# Shaping a nanobody against a thiamine-binding protein domain

Acidic side chains are costly to take out of water, whereas oily ones favor burial, and a binder facing both must satisfy each at close range. That was the problem posed by this site on a thiamine-binding protein domain-containing protein, where carboxylates lay among hydrophobic groups on strands and loops. All structures and outcomes here were computed, and none was measured in an experiment.

Target sequence: MRLRVEFTTEPFDLDEAPPHALVAREVIEGAELDAVDVGPFGNTVEGGADSVLTAVDALLRKALDAGATRVSLQVNVIGEEEGG

Starting nanobody: QVQLVETGGGLVQAGGSLRLSCAASGRTISTYAMAWFRQAPGTEREFVALISRLGGTVYADSVKGRFVISRDNDKNMAYLQMNSLKSEDTAIYYCGAIPRPTKYSDNWWDDIAYWGQGTQVTVSS

Predicted starting complex, target first:
Amino acid sequence: MRLRVEFTTEPFDLDEAPPHALVAREVIEGAELDAVDVGPFGNTVEGGADSVLTAVDALLRKALDAGATRVSLQVNVIGEEEGG
Amino acid sequence: QVQLVETGGGLVQAGGSLRLSCAASGRTISTYAMAWFRQAPGTEREFVALISRLGGTVYADSVKGRFVISRDNDKNMAYLQMNSLKSEDTAIYYCGAIPRPTKYSDNWWDDIAYWGQGTQVTVSS
Repeated sequence: MRLRVEFTTEPFDLDEAPPHALVAREVIEGAELDAVDVGPFGNTVEGGADSVLTAVDALLRKALDAGATRVSLQVNVIGEEEGG
Repeated sequence: QVQLVETGGGLVQAGGSLRLSCAASGRTISTYAMAWFRQAPGTEREFVALISRLGGTVYADSVKGRFVISRDNDKNMAYLQMNSLKSEDTAIYYCGAIPRPTKYSDNWWDDIAYWGQGTQVTVSS
């Protein structure tokens, strides 16, 4: 099962990335994922379910610990495991 | 590419309200963050408000508490409700769409590449 997770950590900061955004980025860039797309107003990760859900657990814990007051996410099934 | 058209501008007295609309075509806005910017004569374009794909909002300090950004993905529209208008709110207002980046960028302002033509808001005292 392959997943796509879109997420944001809040509050947003227009001038520089807040600590919670930086730690979330570190988590997803360090994870074994098929695709990683990071931006100031939204992030997307794709991969196998186990890898994605492991990354989601870590980003939730670390972002909230670093001061995020809201983490919003949407999880979509985007297919079965593929060798692509 | 997404195409954006702003409507709803006009002349309004200070203290009044106005609702701007941003109609998108070409692509659904469901995968875009949407933003409003404004530009007064002789100034640079300045940020007003942003709404993320997941509904999180951020506002410029000058409009916080007075303006409300919203979106309706079914109608492919974004809106800016402007309340308690002041003369310093007089400007051309532009709607922008922030595509899902294909690569990481810390300079989020550079990712606002899709603009409408603008709609004039004039607040009389």

Numbering runs sequentially along each chain, not by an antibody scheme. Residues belong to the binder unless attributed to the target.

## I to V at position 98

I98, in CDR3, rested against the target's F41. With valine, the design came out about level in the prediction and was not kept. The shorter side chain lost that contact, which apparently contributed little.

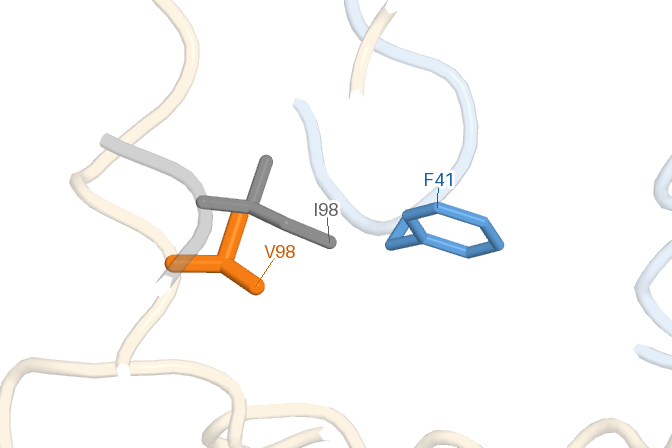
I to V at position 98 near target F41, with the old side chain gray, the new one orange and target residues blue. Only one of the repeated predictions is pictured each time, with dashes for its possible hydrogen bonds; the text goes by what most predictions agree on, which may be fewer bonds.

## P to S at position 101

P101, also in CDR3, leaned on the target's D37. Serine gave a better predicted binder, which became the best design so far. S101 had no lasting target contact, so contacts did not explain the gain; removing proline's rigid ring may have let the loop settle.

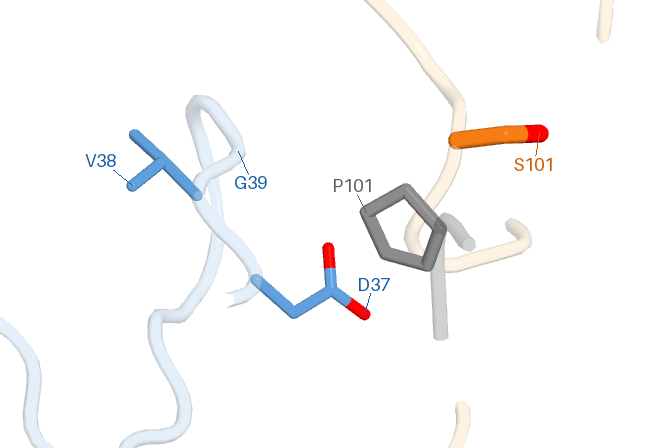
P to S at position 101 near target D37, V38 and G39.

## V to A at position 58, R to N at position 100

V58, in CDR2, touched the target's F12 and L14, while R100 only grazed its D37, G39 and T44. The prediction was essentially unchanged, and neither replacement was kept. A58 retained only target F12, and N100 hydrogen-bonded to the side chain and backbone of target D37. A loss and a gain may have cancelled, or both may have been minor.

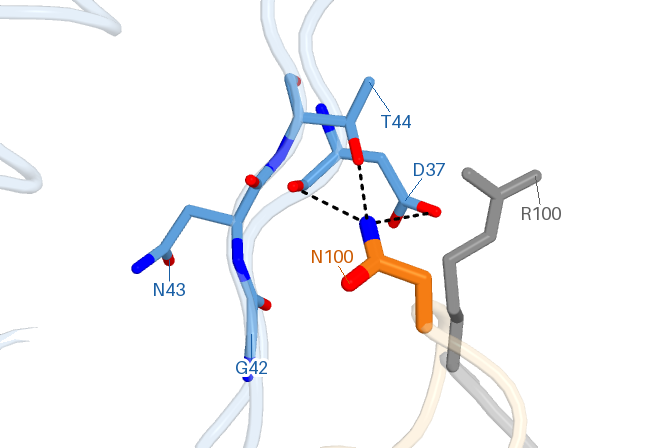
R to N at position 100 near target D37, G42 and T44.

## V to L at position 58

V58 lay against the target's F12 and L14. Leucine left the design level in the prediction and was set aside. It met the same partners, so extra bulk seemed to add nothing.

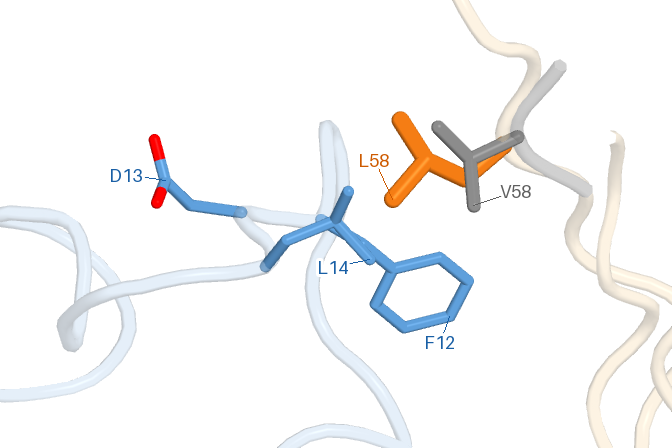
V to L at position 58 near target F12 and L14.

## R to N at position 100, K to S at position 103, S to G at position 105

These CDR3 residues made only glancing contacts: R100 with target D37, G39 and T44, K103 with target V38 and P40, and S105 with target L14 and D15. The design came out ahead in the prediction, and all three replacements were carried forward.

N100 hydrogen-bonded to target D37 and the backbone of target G42, while S103 made no persistent contact. G105 formed backbone-to-backbone hydrogen bonds with target L14 and D15, and Y104 reached target D13. Glycine, lacking a side chain, plausibly let the chains approach, though no single replacement could be credited.

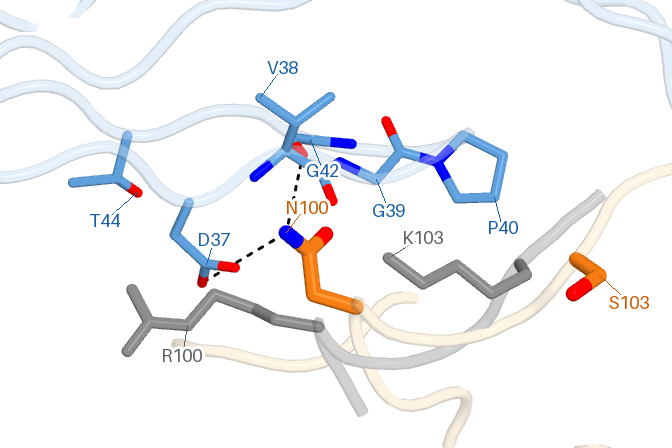
R to N at position 100 and K to S at position 103 near target D37, V38, P40 and G42.

## S to D at position 52, T to V at position 102, G to L at position 105

S52, in CDR2, touched target F12, T102 brushed target P40, and G105 bonded to the target's backbone. This was a poorer predicted binder and was dropped. D52 met target T8, F12 and F41 but brought negative charge near target E10. V102 settled against target P40, while L105 lost the backbone bonds and merely skimmed target A17. Repulsion, the lost bonds or both could have been responsible.

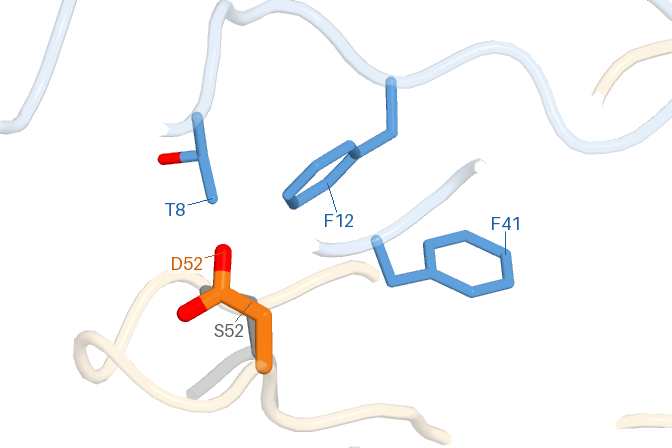
S to D at position 52 near target T8, F12 and F41.

## R to N at position 53, G to N at position 56

In CDR2, R53 touched target G42 and hydrogen-bonded to target T44, while G56 grazed target E10 and F12. The design fell behind in the prediction and was discarded. N53 bonded to target E6, and N56 to target T8, E10 and S72, but N100 traded its bonds with target D37 and G42 for one with target T44. The new hydrogen bonds may not have repaid that disturbance or the cost of shedding water.

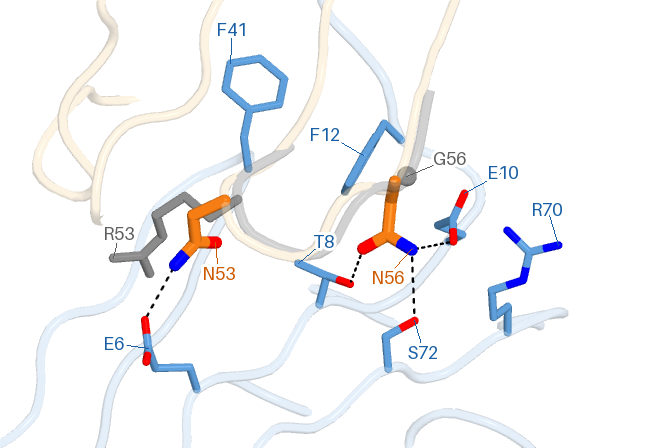
G to N at position 56 and R to N at position 53 near target E6, T8, E10 and S72.

## A to D at position 113

A113, in CDR3, had no regular partner on the target. Aspartate made no real difference to the prediction and was not kept. R53 gained a bond to the backbone of target N43, but D113 itself stayed clear of the target, probably making its charge harmless.

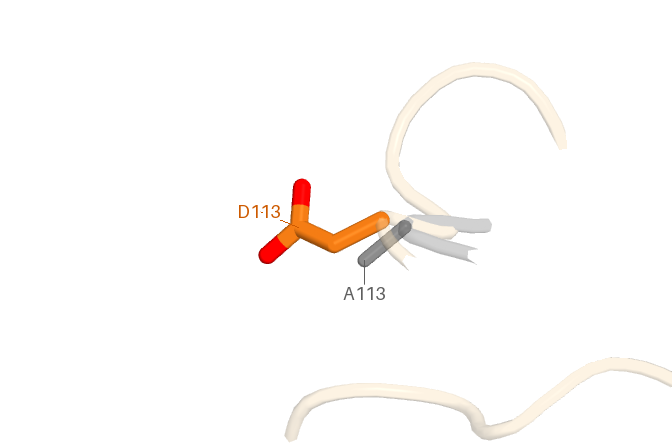
A to D at position 113, with no target residue close enough to draw.

## N to D at position 100, Y to R at position 104

N100 bonded to target D37 and G42. Y104 lay against target D13, D15 through P18, and P40, and hydrogen-bonded to target R25. The result was a poorer predicted binder, so neither replacement survived. D100 faced target D37 and R104 faced target R25, both like-charge pairings. The binder shifted and G105 lost its backbone bonds, consistent with repulsion at either position or loss of the aromatic ring.

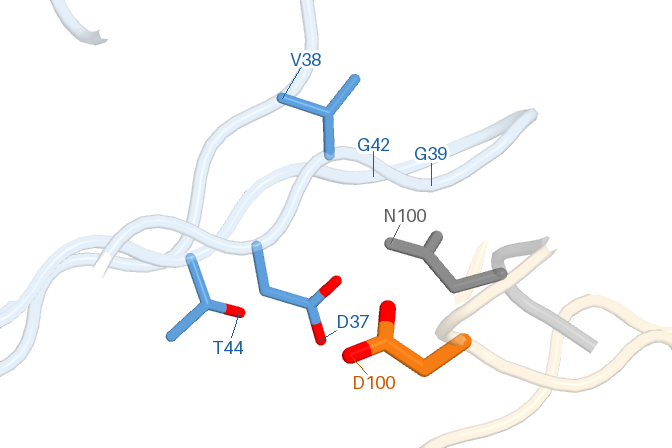
N to D at position 100 near target D37, G42 and T44.

## T to P at position 57

T57, in CDR2, made slight contact with target F12. The proline design roughly tied the best design so far in the prediction and was not adopted. The contact stayed slight, suggesting a peripheral position that tolerated a stiffer backbone.

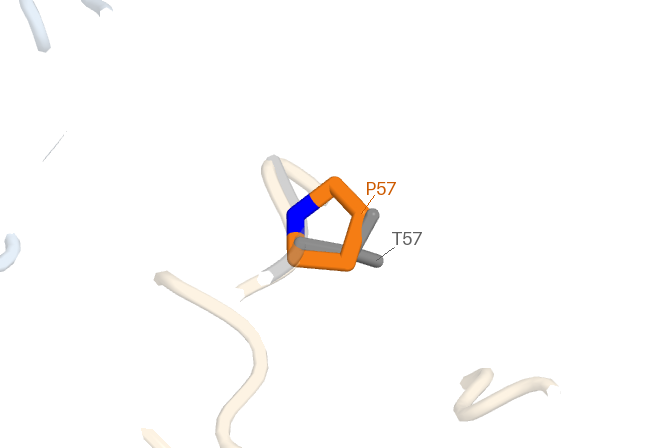
T to P at position 57, with no target residue near enough to show.

## R to W at position 53, I to H at position 98, G to S at position 105

R53 met target G42 and T44, I98 met target F41, and G105 paired with the target's backbone. The design came out behind in the prediction and was dropped. W53 touched target G42 and N43 without the bond to target T44, and H98 touched target P40 and F41. S105 lost the backbone bonds, while Y104 left target D13 and P18 and leaned on target R25. Serine, like leucine earlier, may have obstructed close approach, though neither was tested alone.

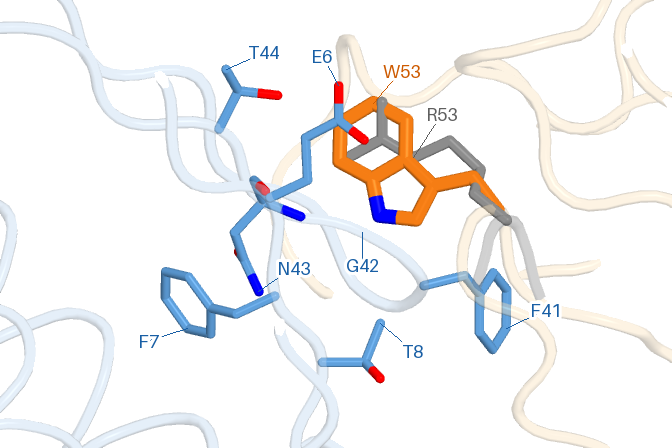
R to W at position 53 near target G42, N43 and T44.

## L to E at position 54

L54, in CDR2, nestled against the target's strands at E6, F7, S72 and L73. Glutamate gave a far poorer predicted binder and was discarded. No reliable binding arrangement emerged. A carboxylate probably could not be buried among hydrophobic groups beside the target's acidic E6.

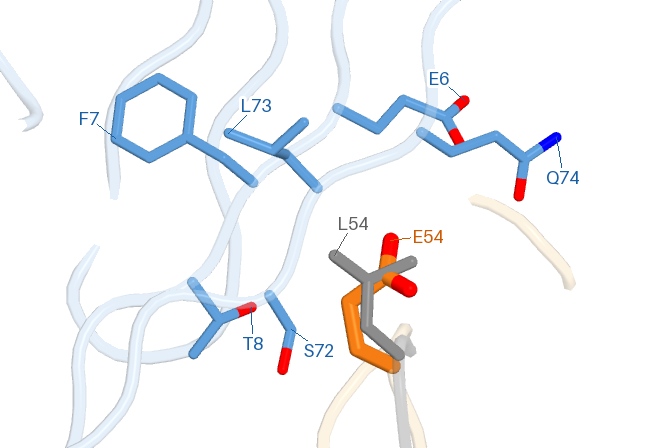
L to E at position 54 near target E6, F7, S72 and L73.

## L to V at position 50, V to A at position 58

In CDR2, L50 touched target F41 and V58 touched target F12. The design trailed in the prediction and was not kept. V50 still reached target F41, but A58 only brushed target F12. Shrinking both probably loosened the hydrophobic cover over these rings.

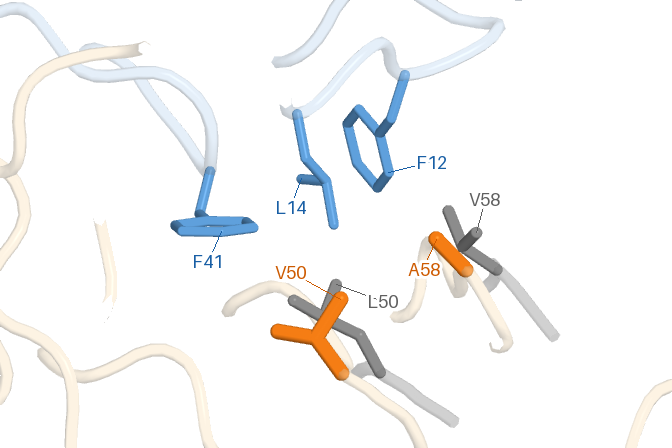
V to A at position 58 and L to V at position 50 near target F12, L14 and F41.

## A to I at position 33, Y to W at position 104

A33, in CDR1, touched target F41, while Y104 lay along the target loop from D13 to P18 and reached target R25 and P40. This design came out far ahead in the prediction and became the best design so far.

I33 kept contact with target F41. W104 hydrogen-bonded to the backbone of target D13 and E16 and spread over target L14 through P18, A21, R25 and P40. Meanwhile, R53 lost its bond to target T44, and I98 left target F41. The broader indole ring, with its hydrogen-bond donor, likely fitted the loop well, although isoleucine's bulk may also have helped.

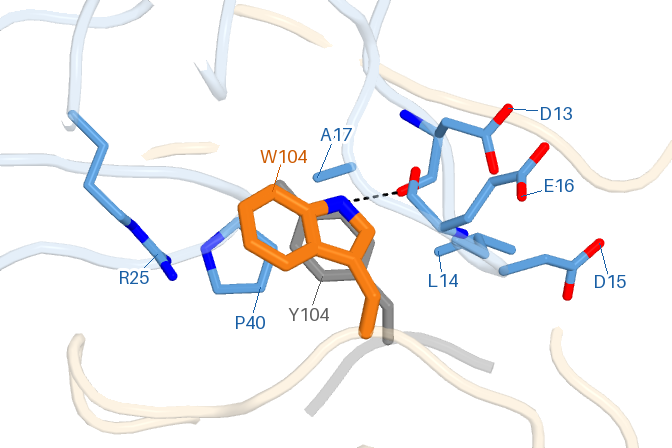
Y to W at position 104 near target D13, L14, E16, R25 and P40.

## T to S at position 102, D to K at position 106

In CDR3, T102 skimmed target P40 and D106 had no consistent target contact. The pair gave a poorer predicted binder and was dropped. S102 grazed target V38 and G39, and K106 found no partner. R53 regained its bond to target T44, but W104 lost its bond to target D13 and contact with target D15, suggesting an indirect effect on loop shape.

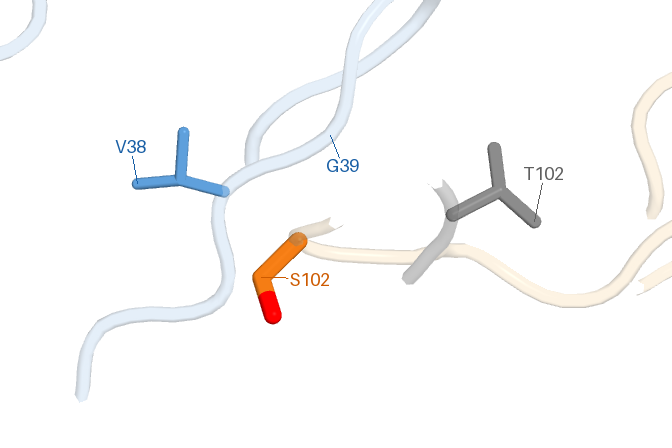
T to S at position 102 near target V38 and G39, with the old binder laid onto the new pose.

## W to H at position 104, W to L at position 108

W104 covered the target loop from D13 to P18, and W108, also in CDR3, bridged target L14 and F41. The design fell far behind in the prediction and was discarded. H104 only grazed target R25 and P40, L108 retained only target F41, and G105 lost its bond to target L14. The smaller side chains probably could not fill the space, though their shares of the loss remained unresolved.

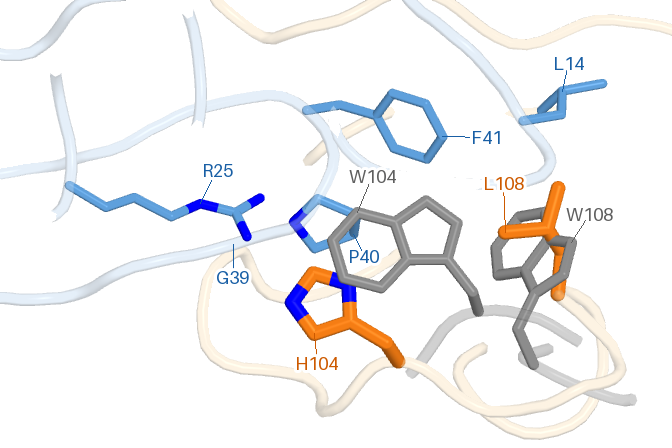
W to H at position 104 and W to L at position 108 near target L14, R25, P40 and F41, with the old binder laid onto the new pose.

## V to A at position 58

V58 touched target F12 and L14. Alanine alone left the prediction about even and was not adopted. A58 kept only target F12, so the contact with target L14 seemed dispensable. This pointed to valine at position 50 as the earlier liability, although the surrounding sequence had since changed.

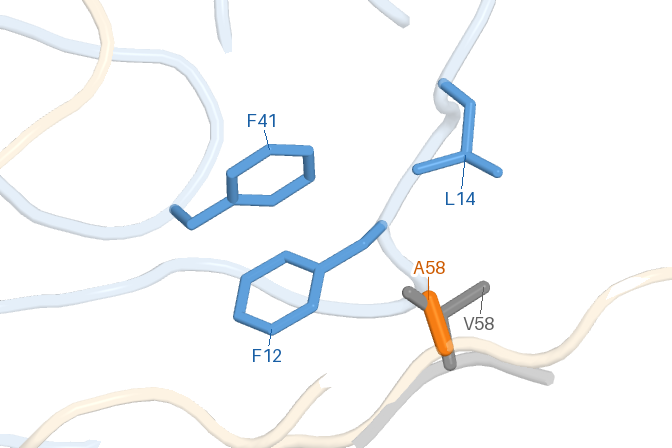
V to A at position 58 near target F12, L14 and F41.

## What the predictions favored

The best design overall carried I33, N100, S101, S103, W104 and G105. It was a far better predicted binder than the start, with a modelled interface of moderate confidence.

Final nanobody: QVQLVETGGGLVQAGGSLRLSCAASGRTISTYIMAWFRQAPGTEREFVALISRLGGTVYADSVKGRFVISRDNDKNMAYLQMNSLKSEDTAIYYCGAIPNSTSWGDNWWDDIAYWGQGTQVTVSS

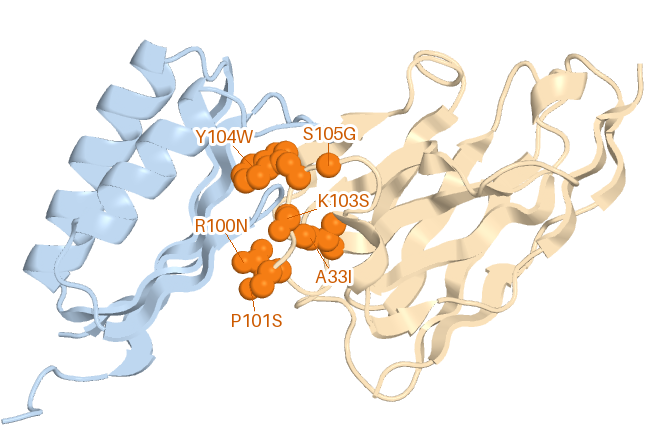
The final complex, with the target pale blue, the binder pale orange and side chains that differ from the start as orange spheres.

The predictions favored hydrophobic cover for the target's F12, L14 and F41, supplied chiefly by I33, F47, L50 and W108, and a nonpolar L54 against its strands. Along the target loop from D13 to P18, they favored the large aromatic W104 beside G105, whose backbone paired with the target's. Neutral, polar N100 suited target D37, serine was preferred to proline at position 101, and R53 ended in a salt bridge with target E6. Positions 57, 58 and 113 tolerated the replacements tried singly.

The clearest thing to avoid was negative charge at position 54. On evidence from combined replacements, the predictions also disfavored acids at positions 52 and 100, arginine at 104, a side chain at 105, and smaller residues at 50, 104 and 108.